# Side-chain swaps in a minibinder against a phage tail protein

Target, a phage tail protein or one domain of it: MAVTFTNNWKNILDKLESVLEGEFKGALPVYKGSEIPKGVSQAIRLFPLGSIIKEHQDILSETREYSIGVEFVFKEINLTETALDHILRYVSRIQLLIRKNSTMTLADSTNAWNGRIETEEFSTDEESGANTTSWEFKCSHAYIVT

Starting binder, 94 residues: ESPEEEFERLLDEADEAEDDPDGFAEALSELVRAFLRIAEAARESGDEESRKLLREALRLLFQAVMKFVDALEDEDDEEADEFLDEFARRFRRQ

Predicted structure:
């Protein structure tokens, strides 16, 4: 019964990581489910937020909706015009890129579909100096309960 | 008009322009410029109140930018990049 989170989660997160790393190469490291190392000044973080059952096909199959957190984190060091320009470009490109992945072919050749951004927010942590742009990405995937 | 009051007014103007992409981009350019004035004021004063205002302005600026990008169609990657280039040119030249 509790098998539902292991394979689909990894495959979805791996696909999003691949998309983001393909766009930014090494300019923005992507961390899945882990904390960002303290020496890293800007990065993308991906993590599961949860899933719900949307539809039962029969007792052995269902459609699940997965919610994934996508975060762009940068540390405030210097808010020059140049720094702000770079940061705004990263935010814009990340947002557009994840929106364009409404259909994703996963490593097991299955598809996630209906990918979309549900929420967008920005937060700051004055003590650490970390600024976080957050997106909640949702998508659907079929699951066969075995 | 204080930099904070200017920023808040420009936020309202961006909100009013959200259905007009060219007007929205222009309002965001002005908003970035006002933000940089708040940042300069915060560096000059160094007090906690100015830093708090800077943090809130940063949050509102990024929320406005994300809203603008959300209004663009996914197939408009080049258009979003062009608008961001225009932001940089506008606030650097003025």
């Amino acid at each position: 019964m509790a098998v539902t989170f292991t394979n689909n989660w990894k495959n979805i997160l791996d696909k999003l990581e691949s998309v983001l790393e393909g766009e930014f190469k090494g300019a923005l490291p992507v961390y899945k489910g882990s904390e960002i190392p303290k020496g890293v000044s800007q990065a993308i973080r991906l993590f599961p937020l949860g899933s719900i059952i949307k539809e039962h096909q029969d007792i052995l199959s269902e459609t699940r909706e997965y919610s994934i957190g996508v975060e762009f984190v940068f540390k405030e060091i210097n808010l020059t015009e140049t720094a702000l320009d770079h940061i705004l470009r990263y935010v814009s490109r990340i947002q557009l890129l994840i929106r364009k992945n409404s259909t994703m072919t996963l490593a097991d050749s299955t598809n996630a579909w209906n990918g979309r951004i549900e929420t967008e927010e920005f937060s700051t942590d004055e003590e650490s100096g970390a600024n976080t742009t957050s997106w909640e990405f949702k998508c659907s995937h079929a699951y066969i309960v075995t | 008009e204080s930099p904070e009051e200017e920023f808040e007014r420009l936020l309202d103007e961006a909100d009013e322009a959200e259905d007009d992409p060219d007007g929205f981009a222009e309002a965001l350019s002005e908003l970035v410029r006002a933000f940089l004035r708040i940042a300069e004021a915060a560096r000059e004063s160094g007090d906690e109140e100015s830093r708090k205002l800077l943090r809130e302005a940063l949050r509102l600026l990024f929320q406005a930018v994300m809203k603008f990008v959300d209004a663009l169609e996914d197939e408009d990657d080049e258009e979003a990049d062009e608008f961001l280039d225009e932001f940089a040119r506008r606030f650097r030249r003025q």

The target site has a helical stretch from Glu81 to Lys100, with hydrophobic Leu84, Ile87, Leu88, Val91 and Leu96 among polar and charged neighbours. Strands contribute Phe74, Glu120 to Phe122, Thr133 and Trp135, and loops add Glu76, Leu79 and Glu126. The binder faces this surface with helices 2, 3 and 4.

All structures and binding effects described here are computed, not measured in a laboratory. Each mutant is built from and compared with the baseline, the best design so far.

## p.Phe62Trp

Binder Phe62, in helix 3, sits among target Phe74, Leu84, Ile87, Leu88, Val91 and Phe122. The swap to tryptophan is predicted to weaken binding. The new ring keeps target Phe122 but otherwise lies against Glu120, Glu121 and Thr133, hydrogen bonding to the threonine. It is probably too large for the hydrophobic pocket.

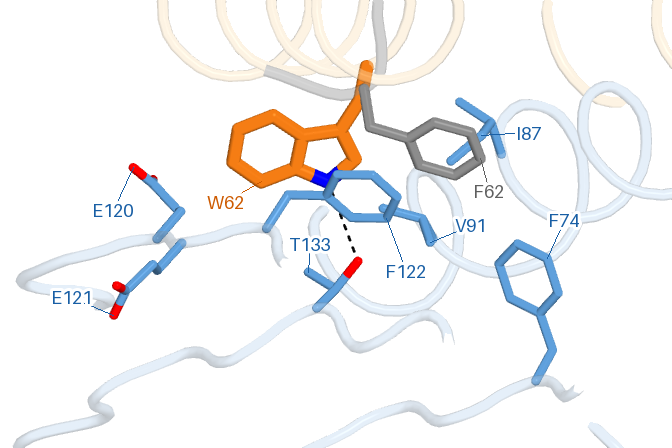
p.Phe62Trp near target Phe74, Phe122 and Thr133, with the old side chain gray, the new one orange and target residues blue. Here and below, any dashes link polar atoms that lie close in one sampled model; the description keeps to bonds found in a majority of the models.

## p.Leu54Tyr

Binder Leu54, in helix 3, has no consistent contact with the target. With tyrosine here, predicted affinity increases, and this mutant becomes the baseline. The ring grazes target Glu76, Ile77 and Leu79. Its extra reach may help cover this loop, although such light contacts explain little.

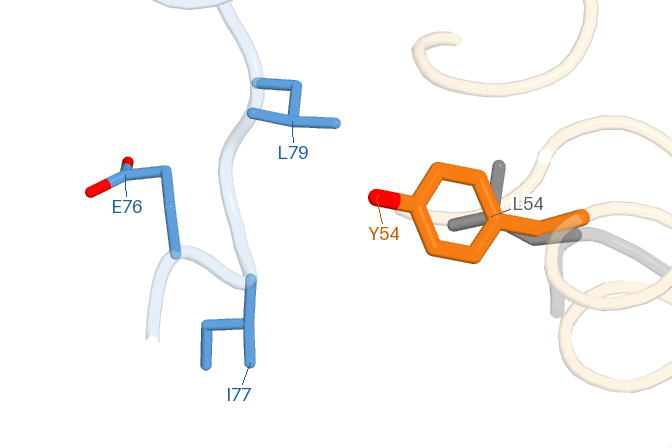
p.Leu54Tyr beside target Glu76, Ile77 and Leu79.

## p.Phe35Asn + p.Arg55Gln

Binder Phe35, in helix 2, rests on target Leu79 and Leu84, while binder Arg55, in helix 3, forms a salt bridge with target Glu126. The mutant scores far below the baseline, and the complex cannot be modelled reliably. Losing a hydrophobic surface, an ion pair or both could be responsible.

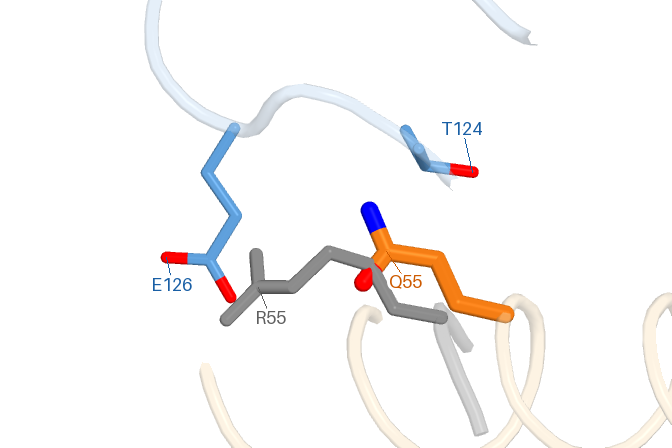
p.Arg55Gln with target Thr124 and Glu126.

## p.Arg92His

In the baseline, binder Arg92 of helix 4 pairs with target Asp85. Histidine leaves predicted affinity about the same and is not kept. It only brushes target Thr82 and Asp85, while binder Leu72 and Asp74 gain polar contacts with target Arg99. The original salt bridge seems dispensable, or its loss is offset.

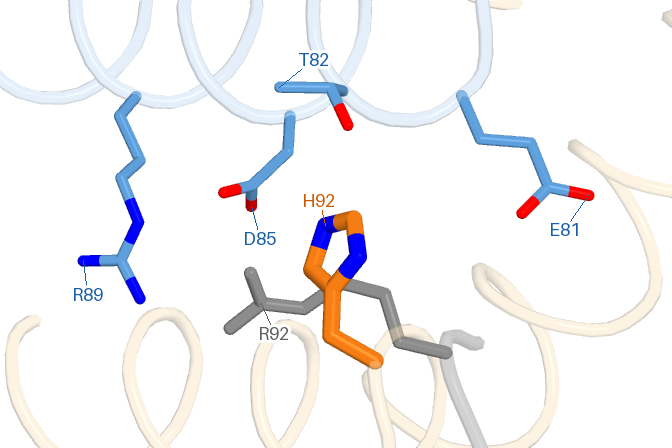
p.Arg92His near target Glu81, Thr82, Asp85 and Arg89.

## p.Tyr54Val + p.Arg92Tyr

Binder Tyr54 lightly touches the target's Glu76 to Leu79 loop, and binder Arg92 pairs with target Asp85. This combination is expected to be a much weaker binder. Val54 falls short of the target, while Tyr92 lies against target Asp85 and hydrogen bonds to it. Removing the helpful Tyr54 plausibly contributes, but neither swap is tested alone.

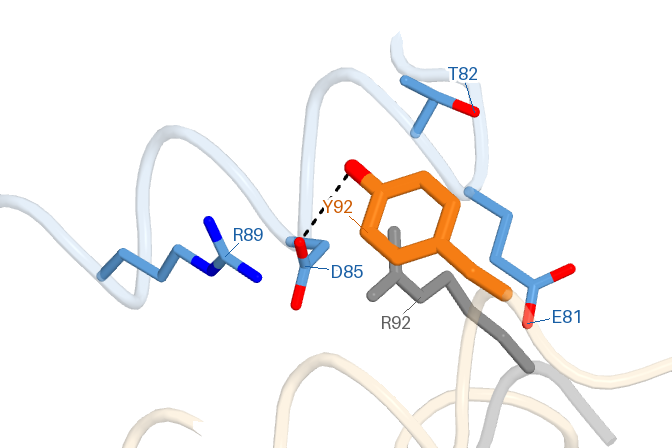
p.Arg92Tyr near target Glu81, Thr82, Asp85 and Arg89.

## p.Phe62Leu

Binder Phe62 spans the pocket between the target's helix and strands. The leucine mutant is predicted to bind more weakly. Leu62 still meets target Phe74 and Phe122 but loses Leu84, Ile87, Leu88 and Val91. Hydrophobicity alone appears insufficient when the side chain is too small to reach both walls.

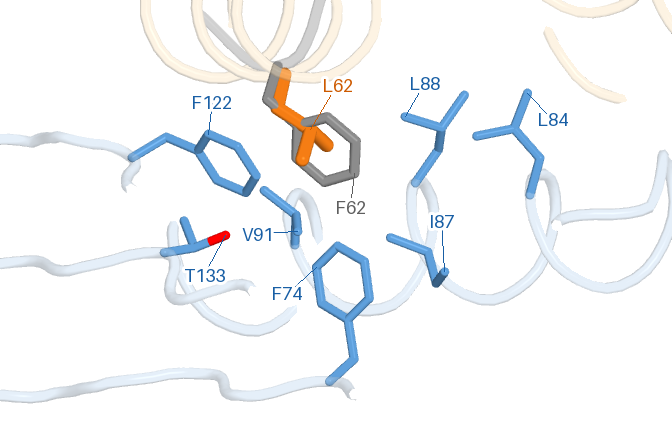
p.Phe62Leu among target Phe74, Leu84, Ile87, Leu88, Val91 and Phe122.

## p.Met66Arg

Binder Met66, in helix 3, nestles against target Val91, Glu120, Glu121 and Thr133, with a backbone hydrogen bond to Gln95. Predicted affinity decreases sharply with arginine. Arg66 loses target Val91, yet gains a salt bridge to Glu120 and hydrogen bonds to Thr133 and the backbone of Glu121 and Ser134. Stripping water from a charged group is costly, and these bonds may not repay it.

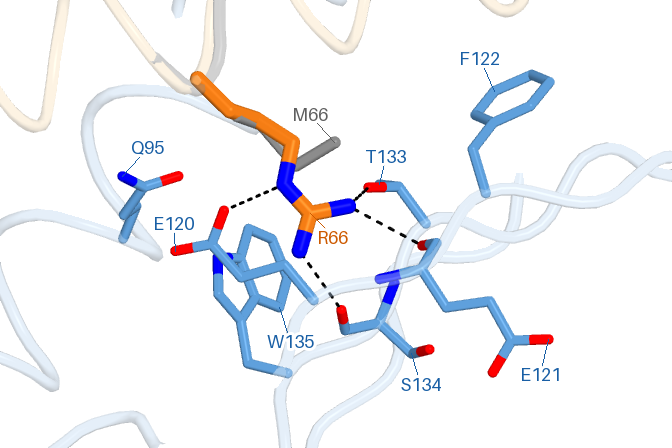
p.Met66Arg with target Gln95, Glu120, Glu121, Thr133, Ser134 and Trp135.

## p.Arg92Lys

This swap keeps the positive charge of binder Arg92, the partner of target Asp85. The mutant scores level with the baseline, which stays in place. Lys92 makes no lasting target contact, and binder Leu72 gains a backbone hydrogen bond to target Arg99. As with histidine, the salt bridge appears unnecessary.

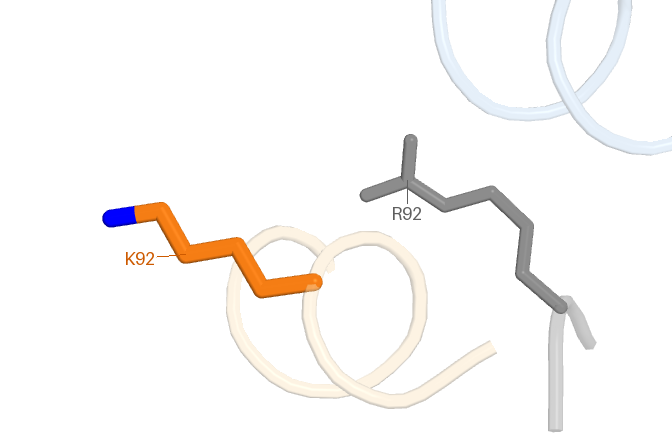
p.Arg92Lys, with the old binder superimposed on the new pose and no target residue close enough to draw.

## p.Phe62Tyr

Tyrosine adds a hydroxyl to binder Phe62, whose ring is surrounded by target Phe74, Phe122 and aliphatic side chains. The swap is predicted to weaken binding greatly, and no trustworthy binding arrangement emerges. A pocket fitted to phenylalanine may offer the hydroxyl neither room nor a hydrogen-bonding partner.

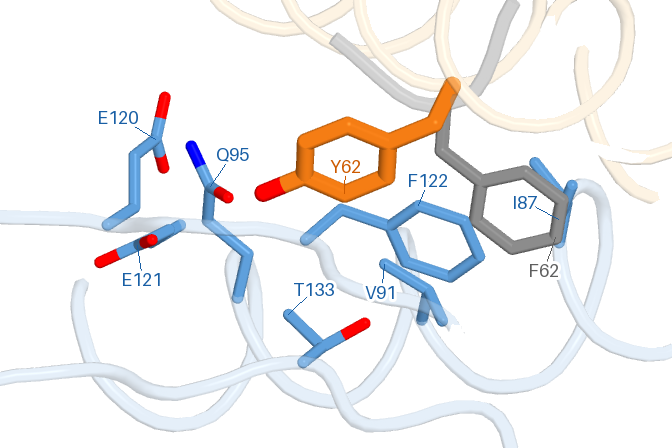
p.Phe62Tyr near target Ile87, Val91, Phe122 and Thr133.

## p.Leu61Ile

Binder Leu61, in helix 3, leans on target Leu84. Its isomer isoleucine makes little difference to predicted affinity and is not adopted. Ile61 meets target Leu88 instead, so one hydrophobic contact seems to substitute for another.

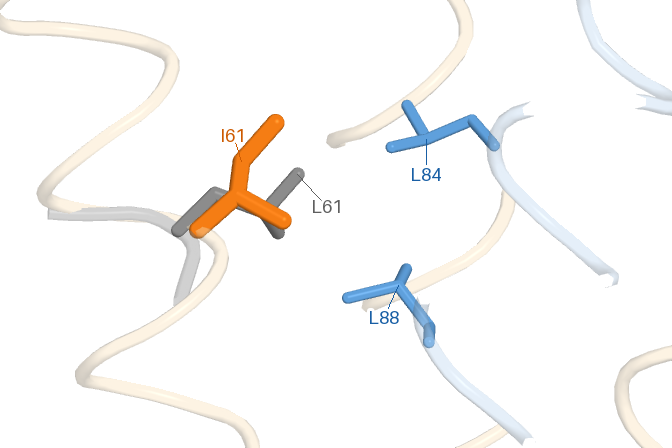
p.Leu61Ile with target Leu84 and Leu88.

## p.Asp70Ser + p.Leu84Ala

Binder Asp70, in helix 3, pairs with target Arg99 but lies near the like-charged Glu120. The binder's own Leu84, in helix 4, touches target Ser92. The mutant scores about the same as the baseline and is set aside. Ser70 hydrogen bonds to target Glu120, and Ala84 loses touch with the target. Relief of repulsion may balance the lost contacts.

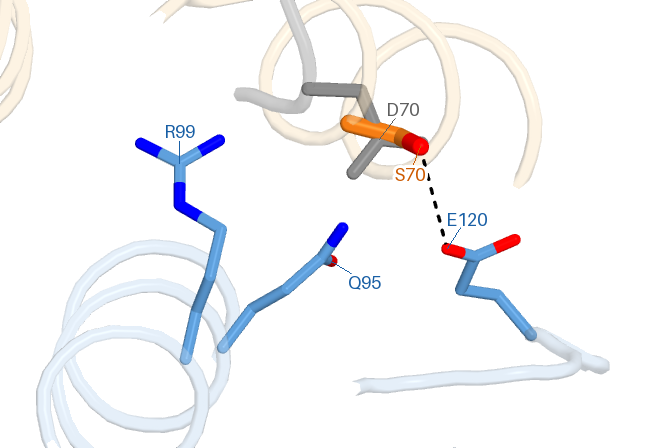
p.Asp70Ser with target Gln95, Arg99 and Glu120.

## p.Phe35Ile + p.Asp85Glu

Binder Phe35 covers target Leu79 and Leu84, and binder Asp85, in helix 4, pairs with target Arg89. Together the swaps are predicted to weaken binding severely. Ile35 retains only target Leu84, while Glu85 rests against target Arg89 and pairs with Arg93. The whole binder shifts, and its Phe62 loses target Phe74 and Ile87. That disturbance could explain the result, though either swap might cause it.

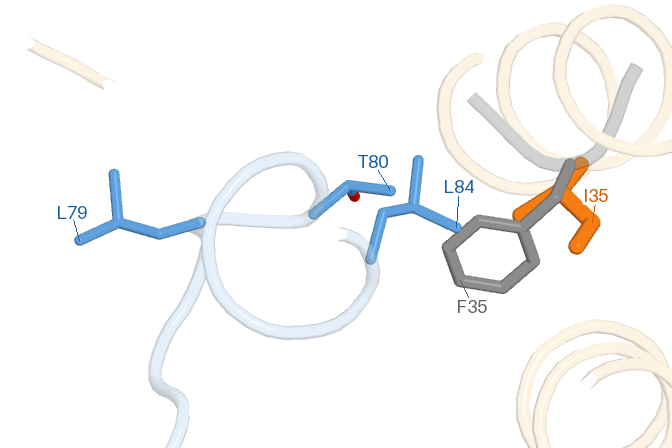
p.Phe35Ile near target Leu79, Thr80 and Leu84.

## p.Phe35Leu

Here binder Phe35, over target Leu79 and Leu84, is replaced on its own. Predicted affinity is essentially unchanged, and the baseline stands. Leu35 just reaches target Leu84, while binder Leu72 and Asp74 pick up polar contacts with target Arg99. An aromatic ring seems optional here, which does not settle whether asparagine or isoleucine caused the earlier losses.

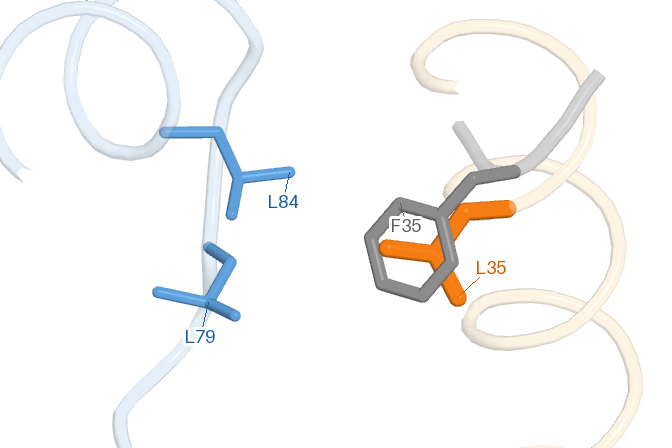
p.Phe35Leu with target Leu79 and Leu84.

## p.Val69Ile + p.Phe91Leu

Binder Val69, in helix 3, contacts target Ser92, Gln95 and Leu96, and binder Phe91, in helix 4, contacts target Glu81. The mutant is expected to bind about as well as the baseline and is not retained. Both new side chains keep the same partners, suggesting some freedom in hydrophobic size.

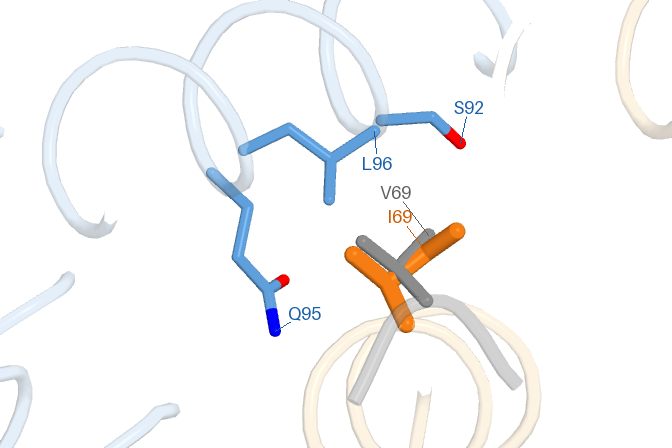
p.Val69Ile against target Ser92, Gln95 and Leu96.

## p.Glu73Gln

Binder Glu73, in helix 3, lies alongside target Arg99. Glutamine has no clear effect on predicted binding, so glutamate stays. Gln73 has a similar shape and keeps the contact, implying that the charge contributes little in this baseline.

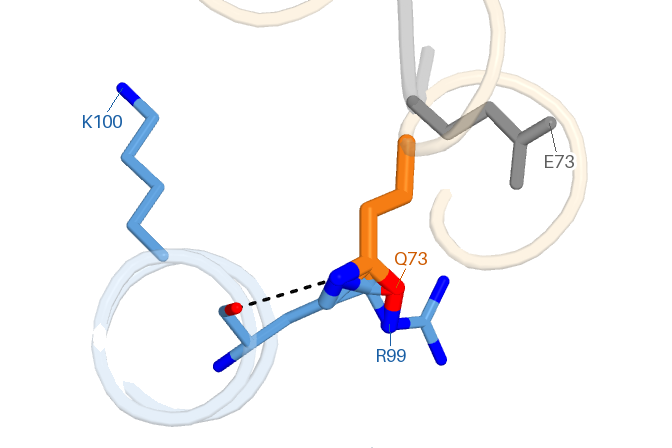
p.Glu73Gln beside target Arg99 and Lys100.

## p.Met66Glu

This swap puts a negative charge at binder Met66, next to target Val91, Glu120, Glu121 and Thr133. The mutant is expected to be a weaker binder. Glu66 keeps target Val91 and hydrogen bonds to Thr133, but brings its charge close to Glu120. Repulsion may contribute, although arginine's larger drop suggests that either charge is unwelcome.

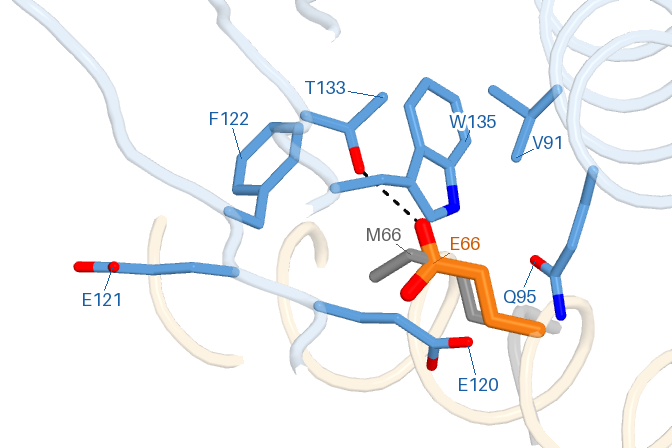
p.Met66Glu with target Val91, Gln95, Glu120, Glu121 and Thr133.

## p.Met66Gln + p.Asp77Tyr

Binder Met66 lies between target Val91 and the strands, while binder Asp77, in helix 4, has no persistent partner in the baseline. Predicted affinity decreases. Gln66 keeps target Glu120 and Thr133 but loses Val91 and Glu121. Tyr77 hydrogen bonds to target Glu23 and reaches Arg93, Leu96 and Lys100. The result fits a nonpolar preference at position 66, but the tyrosine could also be responsible.

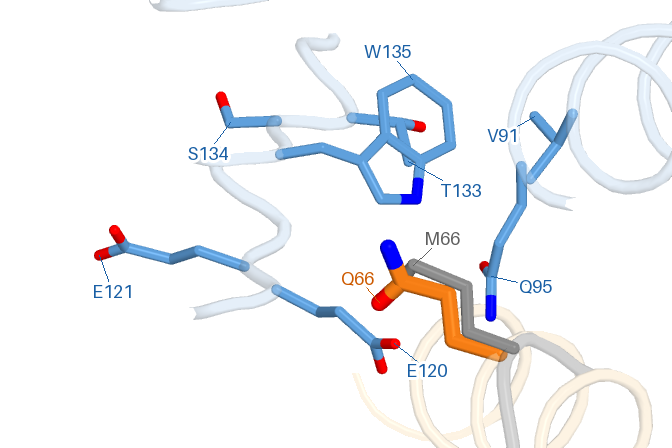
p.Met66Gln near target Val91, Gln95, Glu120, Glu121 and Thr133.

## p.Gln63Asn + p.Ala88Phe

Binder Gln63, in helix 3, makes no regular target contact, and binder Ala88, in helix 4, only skims target Asp85 and Arg89. The mutant is predicted to bind more tightly and becomes the baseline. Asn63 lightly touches target Glu121 and Phe122, while Phe88 settles against target Leu88 and Arg89. The ring plausibly fills space that alanine leaves open, though the swaps cannot be credited separately.

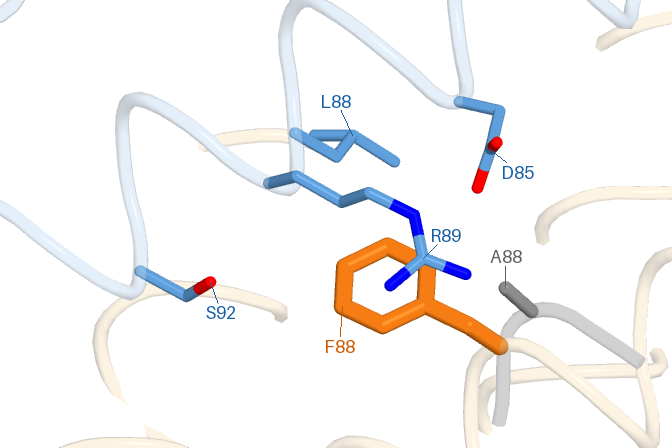
p.Ala88Phe with target Asp85, Leu88, Arg89 and Ser92.

## What the target wants from a binder

The best design carries p.Leu54Tyr + p.Gln63Asn + p.Ala88Phe. It is predicted to bind far more tightly than the starting binder, and its interface is modelled with confidence.

Final binder: ESPEEEFERLLDEADEAEDDPDGFAEALSELVRAFLRIAEAARESGDEESRKLYREALRLLFNAVMKFVDALEDEDDEEADEFLDEFFRRFRRQ

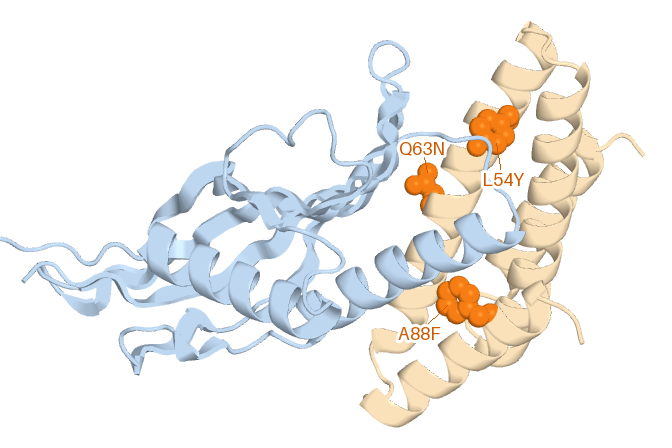
The final complex, with the target pale blue, the binder pale orange and the side chains that differ from the start as orange spheres.

The predictions favor a closely fitted nonpolar centre. Binder position 62 needs phenylalanine in the pocket between target Phe74, Phe122 and the Leu84 to Val91 helix, where larger, smaller and hydroxyl-bearing replacements all fare worse. Position 66 does best with flexible, uncharged methionine, even beside the target's glutamates.

Around this centre, the predictions favor tyrosine at binder position 54, by the target's Glu76 loop, and phenylalanine at 88, against target Leu88 and Arg89, in combination with Asn63. Binder positions 35, 61, 69 and 91 accept the hydrophobic alternatives Leu35, Ile61, and Ile69 with Leu91. The charges at binder positions 70, 73 and 92 appear less important.

In these models, the changes to avoid are replacing binder Phe62, putting a charge at position 66, and shifting the binder so that Phe62 loses its pocket contacts. Added hydrogen bonds and salt bridges do not make up for a poorer central fit.